Interviewer: What is the starting design, and how does it sit on its target?

The target is a DUF488 domain-containing protein: MEVYTYQIAQWRLVKKLVPDALVIDTTVKSGIKQLAPTWDMVIAIKEGRITEEKYTRLYHRILDYSRRVYPEFWAALLRQPKVAIGCYCSRGKFCHRLLLAEYLGRLTSVKHIAEISK

The design is a minibinder of 63 residues: YSLREPYRFAVRVAFSALRSGMASSRIVRDFLDRVLRVYRSGSEDAADQLDDMGNEFGDRYLN

Structure prediction before any mutation:
């Protein structure tokens, strides 16, 4: 699986540069619920109440639960040759789109190709 | 050169934050006023600015 990352505003650039990629929104409010973190953990990390390590463990537990509840969704996802994983966070910041790419690498062969940006 | 898509994106992000209760009406109005100012600025980088503003607002209220 080839993995790209992007910020949500650049979704059209993803479709232009990687037209065969499955474009995924992982944001809490508008994204795919099977892949989104909880808003409580997003607030906790922004307020400094949890560490990046704790956030990673919580997010991986959410994804483990999502795999049990949505096995057909995950089977379809893991068959994709190219995916683009989106959130709002600035390039280079700690972000769940990067944690999802890492998590997928534990389930299948993954290569993170690039962040799609201007 | 079109600013319509960056403008529409920023507006959608703002209304999503309002509808979900994540941002107050005052916060949304202040943001939309800034969006409109950039849209009308004639700046060469207005499209990039609108995208950055939409991503930053979404990061704060919707991520």
């Amino acid at each position: 699986m080839e993995v790209y990352t992007y910020q949500i505003a650049q979704w059209r650039l993803v479709k232009k540069l990687v037209p065969d990629a499955l474009v995924i929104d992982t944001t809490v409010k508008s994204g795919i619920k099977q892949l989104a973190p909880t808003w409580d953990m997003v607030i906790a990390i922004k307020e400094g109440r949890i560490t990046e390590e704790k956030y990673t463990r919580l997010y991986h537990r959410i994804l483990d639960y999502s795999r049990r509840v949505y096995p057909e969704f995950w089977a379809a996802l893991l068959r994709q040759p190219k995916v683009a994983i989106g959130c709002y966070c600035s390039r280079g910041k700690f972000c769940h789109r990067l944690l999802l790419a890492e998590y997928l690498g534990r389930l299948t062969s993954v290569k993170h190709i690039a962040e799609i940006s201007k | 050169y079109s600013l319509r898509e960056p403008y529409r994106f920023a507006v959608r992000v703002a209304f999503s934050a309002l509808r979900s209760g994540m941002a107050s009406s005052r916060i949304v109005r202040d943001f939309l006023d800034r969006v409109l100012r950039v849209y009308r600025s004639g700046s060469e980088d207005a499209a990039d600015q609108l995208d950055d503003m939409g991503n930053e607002f979404g990061d704060r209220y919707l991520n």

Designer: All structures and binding changes here are computed predictions, unconfirmed by measurement. The binder leans on its first and third helices. From the first, Glu5 pairs with target Arg12, while Phe9 and Val13 supply hydrophobic contacts. The third runs from target Lys118 past Ala9 to Tyr88 and Lys46. Binder Met22, in a loop, rests against target Lys29 and Trp39.

Interviewer: How does the opening round go, with Asn63→Ile at the binder's C-terminus?

Designer: It comes out behind in the prediction. Asn63 lies against target Tyr88 and hydrogen-bonds to the backbones of that residue and Val28. Isoleucine's side chain cannot form hydrogen bonds, which may matter, but the variant has no reliable pose to inspect. The starting design remains the incumbent.

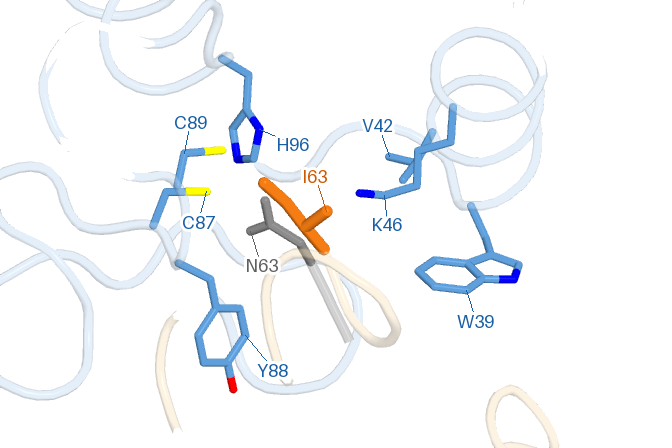
Asn63→Ile, with the old side chain gray, the new one orange, and target residues including Lys46, Tyr88 and Cys89 blue. Only one of the repeated predictions is pictured each time, with dashes for its possible hydrogen bonds; the text goes by what most predictions agree on, which may be fewer bonds.

Interviewer: What about Asn55→Trp, in the third helix?

Designer: That falls far behind. Asn55 fits against target Gln7 and Ala9, hydrogen-bonding to Gln10 and the Ala9 backbone. The variant cannot be placed with confidence, so I can only infer that a bulky indole is a poor substitute for a small, well-connected amide.

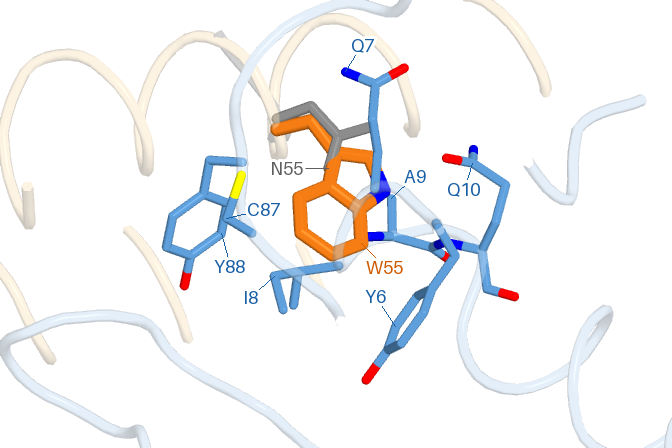
Asn55→Trp laid onto the earlier design's pose, near target Gln7, Ala9 and Gln10.

Interviewer: And Ser20→Asp, in the first helix?

Designer: The prediction is about level, so serine stays. A carboxylate could in principle pair with target Lys29, but aspartate only grazes it, as serine does, and forms no salt bridge.

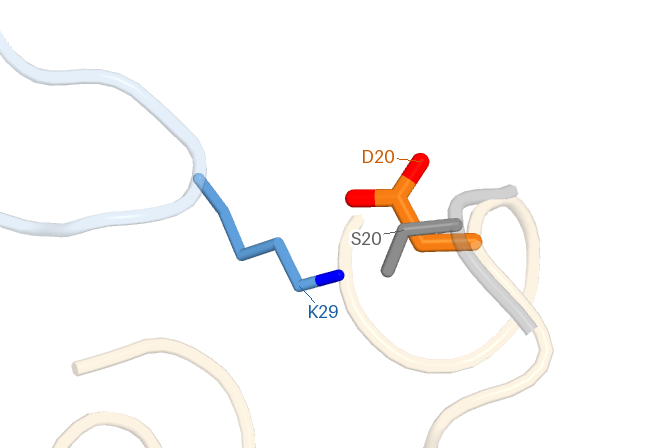
Ser20→Asp beside target Lys29.

Interviewer: What does Gly58→Met do in the third helix?

Designer: It puts the design far behind the incumbent. Gly58 just brushes target Tyr88. Having no side chain may let the helix approach that ring, where methionine would crowd it, though without a dependable pose this is conjecture.

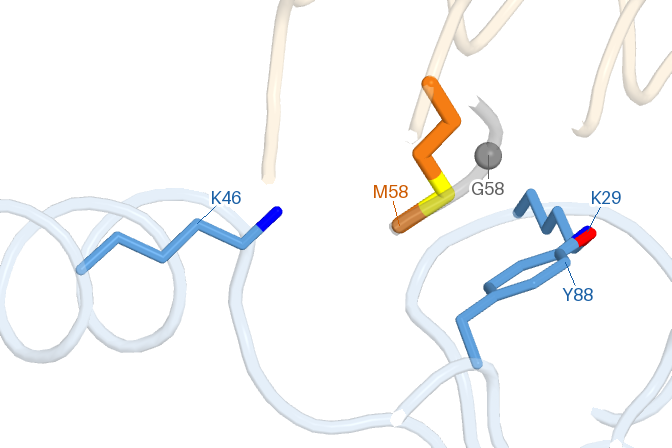
Gly58→Met with target Lys29, Lys46 and Tyr88.

Interviewer: How does Phe9→Val fare in the first helix?

Designer: It comes out behind. Phe9 covers target Ile8 and Ala9, a nonpolar patch. Valine is hydrophobic too, but it is shorter and less suited to a helix. Either could contribute, and the variant's placement is too uncertain to tell.

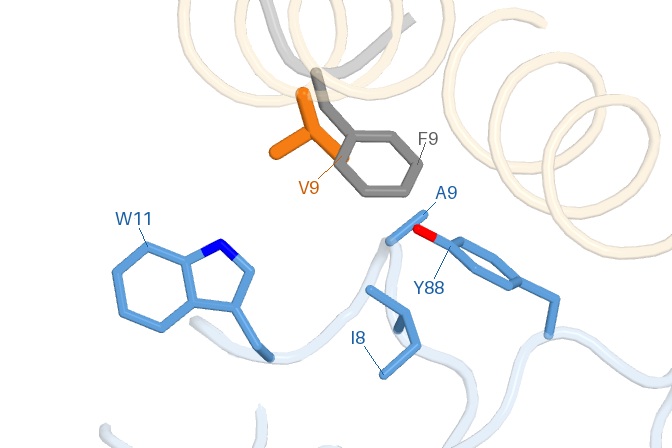
Phe9→Val with target Ile8, Ala9, Trp11 and Tyr88.

Interviewer: And Asp51→Ala, in the third helix?

Designer: About even, so it is not kept. Aspartate rests on target Ala9, which alanine hardly reaches. Elsewhere, the first helix gains contacts with target Trp11, Trp39 and Tyr88, while some packing on target Lys29 disappears, as does binder Asp59's salt bridge to target Lys46. These shifts may cancel.

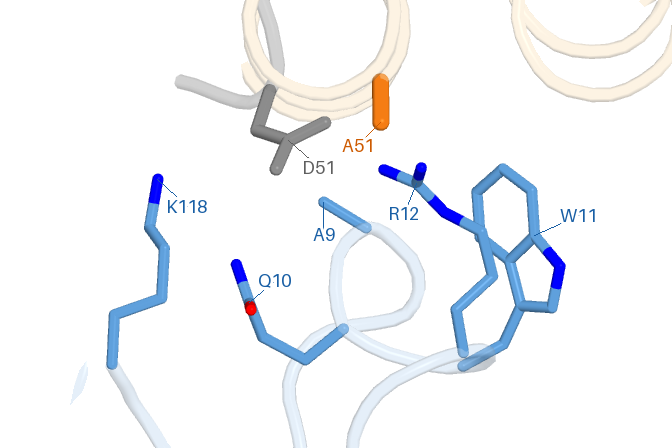
Asp51→Ala near target Ala9, Arg12 and Lys118.

Interviewer: Back at the C-terminus, what happens with Asn63→Phe?

Designer: The prediction places it behind. Phenylalanine keeps the backbone hydrogen bond with target Val28 and settles against Val42, Lys46, Cys89 and His96. However, it gives up asparagine's packing and hydrogen bond with target Tyr88. Together with the isoleucine result, this suggests that hydrophobic surface does not repay the loss of the amide.

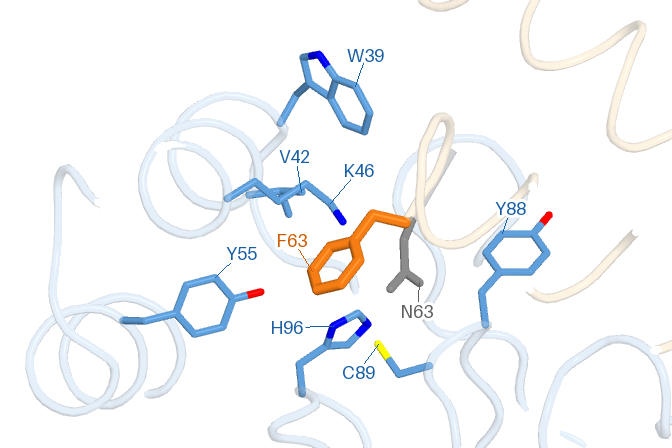
Asn63→Phe among target Val42, Lys46, Tyr88, Cys89 and His96.

Interviewer: What about Tyr1→Ala, at the other end of the chain?

Designer: It comes out ahead and becomes the incumbent. Neither residue makes lasting contact with the target. Elsewhere, binder Phe9 picks up target Tyr88, and binder Met22 trades target Lys29 for Ile43. Any benefit seems indirect, and the contacts do not clearly explain it.

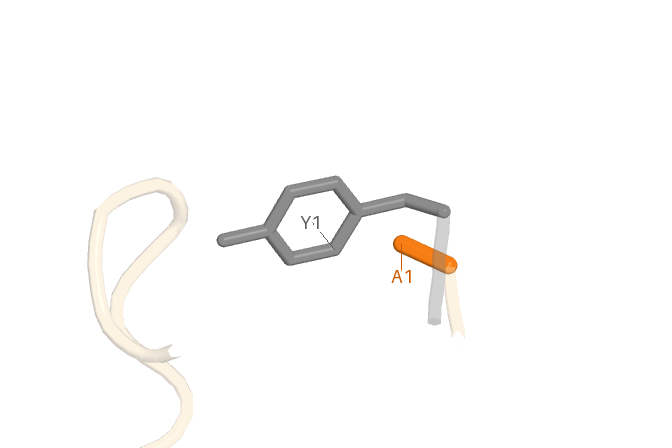
Tyr1→Ala, with no target residue close enough to draw.

Interviewer: On that background, how does Ser20→Tyr do?

Designer: It runs about level, and serine stays. In this incumbent, Ser20 touches target Lys29 and Trp39, whereas tyrosine meets only Lys29. Neither a charge nor a ring has brought a predicted gain here.

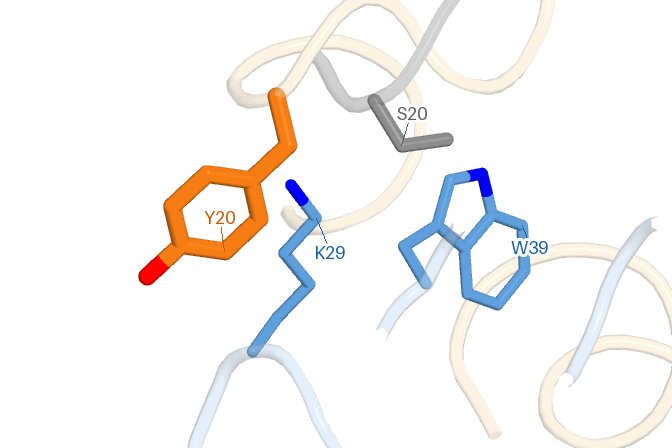
Ser20→Tyr beside target Lys29 and Trp39.

Interviewer: And Leu62→Phe, at the end of the third helix?

Designer: It lands far behind. Leucine sits against target Tyr88, with its backbone hydrogen-bonded to target Lys46. Phenylalanine keeps both and adds target Lys29 and Trp39, but binder Asn63 loses its packing on Tyr88. The ring may disturb how the terminus fits, so extra contacts need not mean stronger predicted binding.

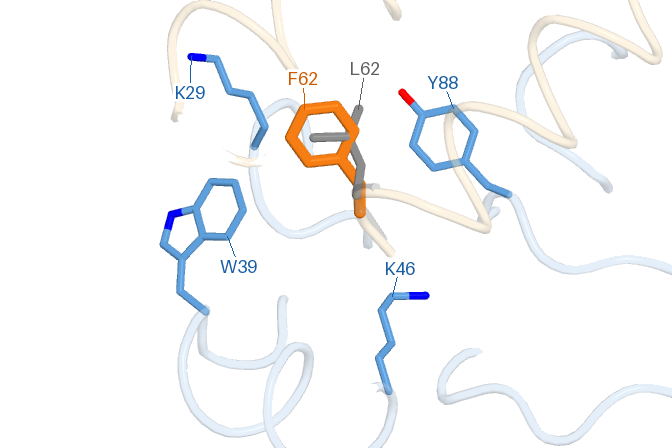
Leu62→Phe with target Lys29, Trp39, Lys46 and Tyr88.

Interviewer: What does the round with Asn55→Leu give?

Designer: A design far behind in the prediction. Leucine is close to asparagine in size, still meets target Gln7 and Ala9, and adds Tyr88. Yet the hydrogen bonds to target Ala9 and Gln10 are gone, which suggests that fitting the space is not enough at this position.

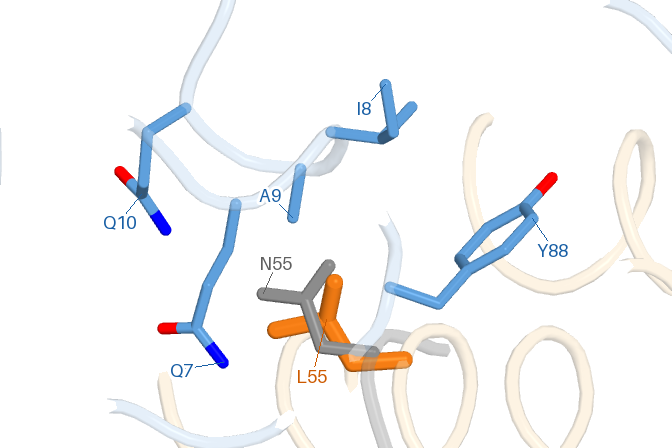
Asn55→Leu with target Gln7, Ala9, Gln10 and Tyr88.

Interviewer: How about Glu5→Asp, in the first helix?

Designer: Essentially a tie, and glutamate stays. Both residues lie against target Arg12 and form a salt bridge with it, so the pairing appears to tolerate a side chain one carbon shorter.

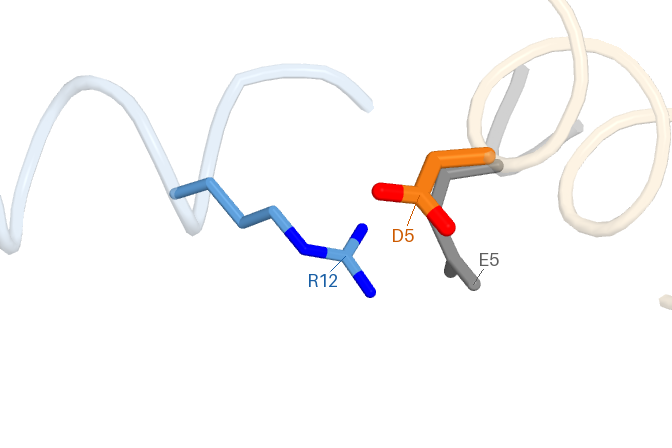
Glu5→Asp beside target Arg12.

Interviewer: And Asn55→Met?

Designer: That comes out far behind. Flexible methionine spreads over target Gln7, Ile8, Ala9 and Tyr88, but makes neither of asparagine's hydrogen bonds. Tryptophan, leucine and methionine differ in shape and all lack the amide, making its loss the likeliest shared cause.

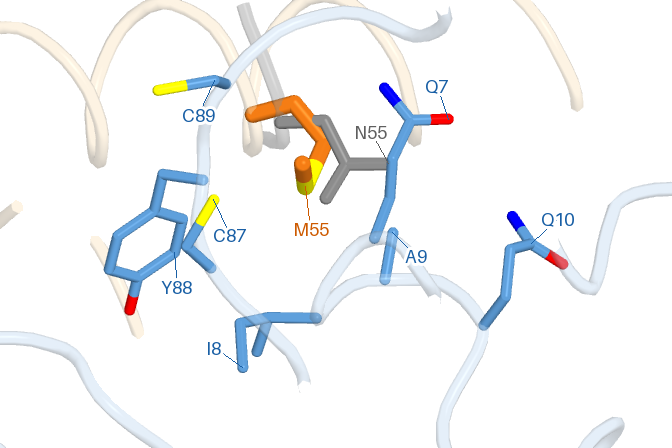
Asn55→Met with target Gln7, Ile8, Ala9, Gln10 and Tyr88.

Interviewer: What happens with Met22→Glu, in the loop after the first helix?

Designer: It moves ahead in the prediction and joins Ala1 in the incumbent. Methionine offers only packing, against target Trp39 and Ile43. Glutamate lies against target Lys29 and Trp39, forming a salt bridge with the lysine and a hydrogen bond with the tryptophan. A carboxylate complements both the charged amine and the indole NH, which probably explains the gain. Binder Leu62 also acquires backbone hydrogen bonds with target Val28 and Lys29, although binder Phe9 and Val13 leave target Tyr88.

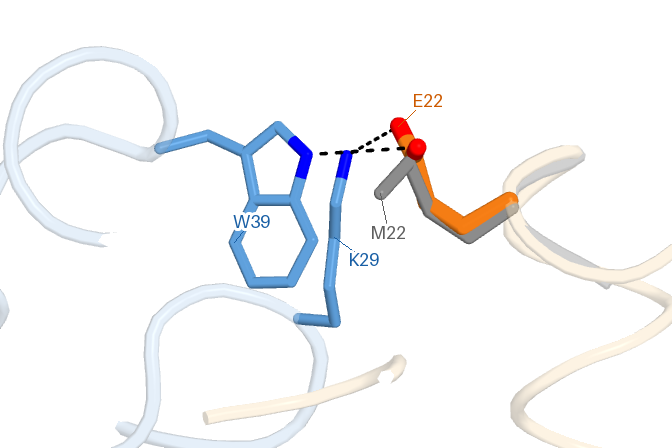
Met22→Glu beside target Lys29 and Trp39, with the old binder laid onto the new pose.

Interviewer: And Glu22→Leu at that same position?

Designer: It drops far behind, so glutamate stays. Leucine still touches target Trp39, but the salt bridge and hydrogen bond vanish, along with the C-terminal backbone bonds to target Val28 and Lys29. Binder Phe9 and Val13 regain target Tyr88, apparently without compensating. This supports a polar role for position 22.

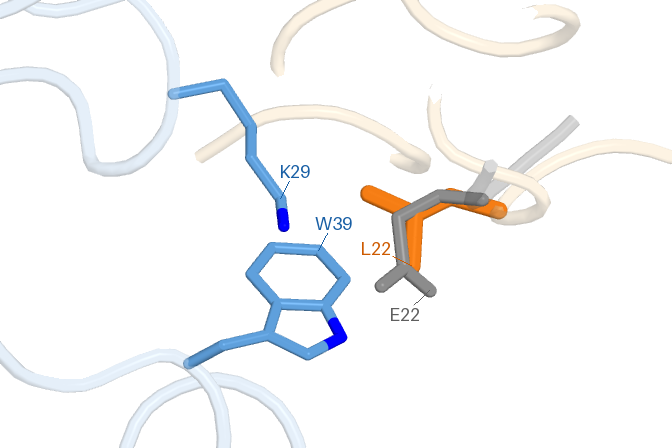
Glu22→Leu beside target Lys29 and Trp39.

Interviewer: How does Pro6→Ala fare in the first helix?

Designer: It comes out ahead and is carried forward. Neither residue holds a stable contact with the target, but binder Phe9 now reaches target Trp11. Proline constrains the backbone and lacks an amide hydrogen, so alanine may let the helix settle more favorably.

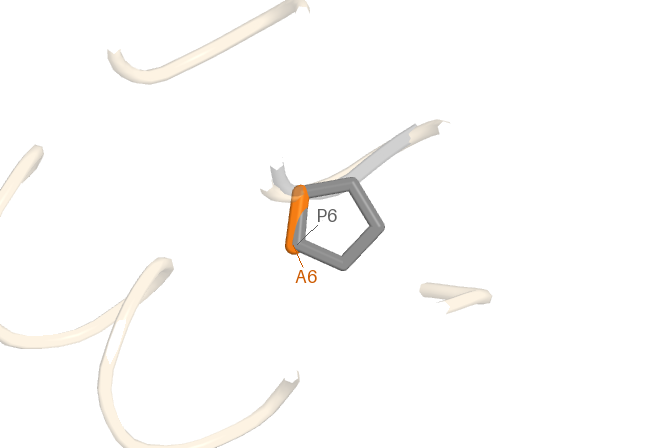
Pro6→Ala, with no target residue near enough to show.

Interviewer: What about Asp48→Tyr, in the third helix?

Designer: The prediction puts it behind. Aspartate rests against target Lys118, while tyrosine finds no consistent partner, and binder Phe9 loses target Trp11. A small acidic residue plausibly suits the lysine's surroundings better than a neutral ring does.

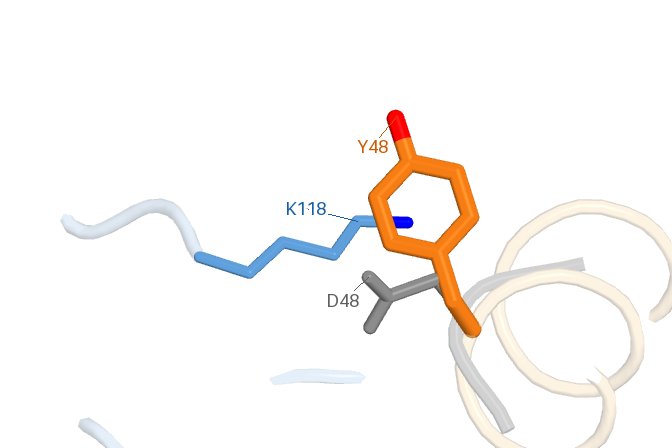
Asp48→Tyr near target Lys118.

Interviewer: And Leu62→Tyr?

Designer: Far behind the incumbent. Tyrosine still touches target Lys29, but loses leucine's contact with Tyr88 and its backbone hydrogen bonds with Val28 and Lys29. Binder Asn63 also loses its hydrogen bond to target Tyr88. As with phenylalanine, an aromatic ring seems to unsettle the neighboring terminus.

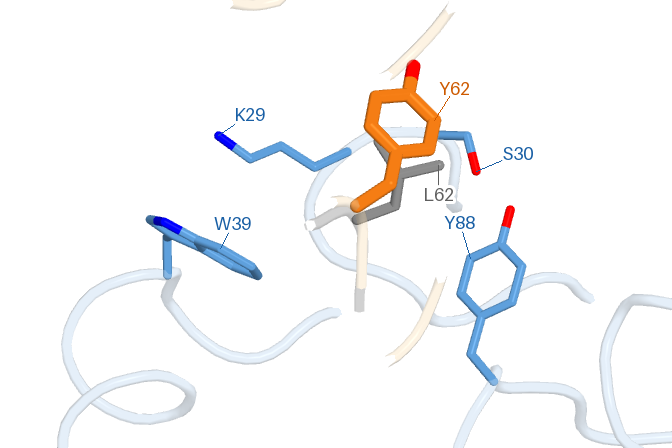
Leu62→Tyr with target Lys29, Ser30, Trp39 and Tyr88.

Interviewer: Which design is best overall?

Designer: The one carrying Tyr1→Ala/Pro6→Ala/Met22→Glu. It comes out far ahead of the start in the prediction, with a confidently modelled interface.

Its sequence is: ASLREAYRFAVRVAFSALRSGEASSRIVRDFLDRVLRVYRSGSEDAADQLDDMGNEFGDRYLN

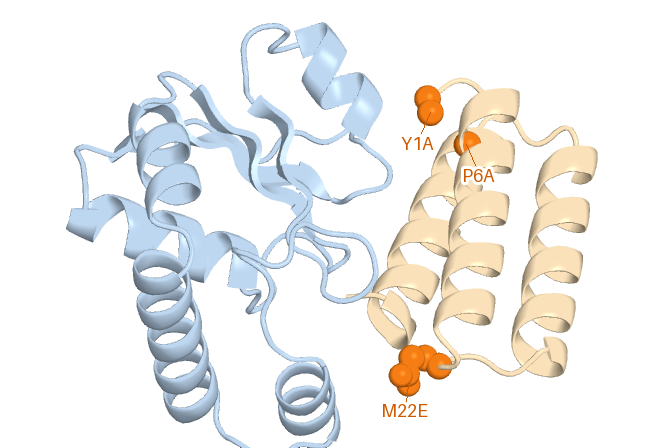
The whole final complex, with the target pale blue, the binder pale orange, and the side chains from Tyr1→Ala/Pro6→Ala/Met22→Glu as orange spheres.

Interviewer: So what does this target want from a binder?

Designer: The predictions favor well-placed polar groups: Asn55 for target Gln10 and the Ala9 backbone, Asn63 for the target Tyr88 backbone, and Glu22 for target Lys29 and Trp39. Other binder acids meet the target's positive charges, with glutamate or aspartate at position 5 facing Arg12, Asp48 and Asp52 facing Lys118, and Asp59 facing Lys46, though no edit tests Asp52 or Asp59.

For packing, they favor Phe9 over target Ile8, Ala9 and Trp11, aliphatic Leu62 against target Lys29 and Tyr88, and tiny Gly58 near that tyrosine. Alanine is preferred at binder positions 1 and 6, away from direct contact, while positions 20 and 51 tolerate the edits tried. The predictions argue against shrinking Phe9, adding bulk at 58, placing aromatic rings at 48 or 62, and trading the hydrogen-bonding side chains at 22, 55 and 63 for hydrophobic ones.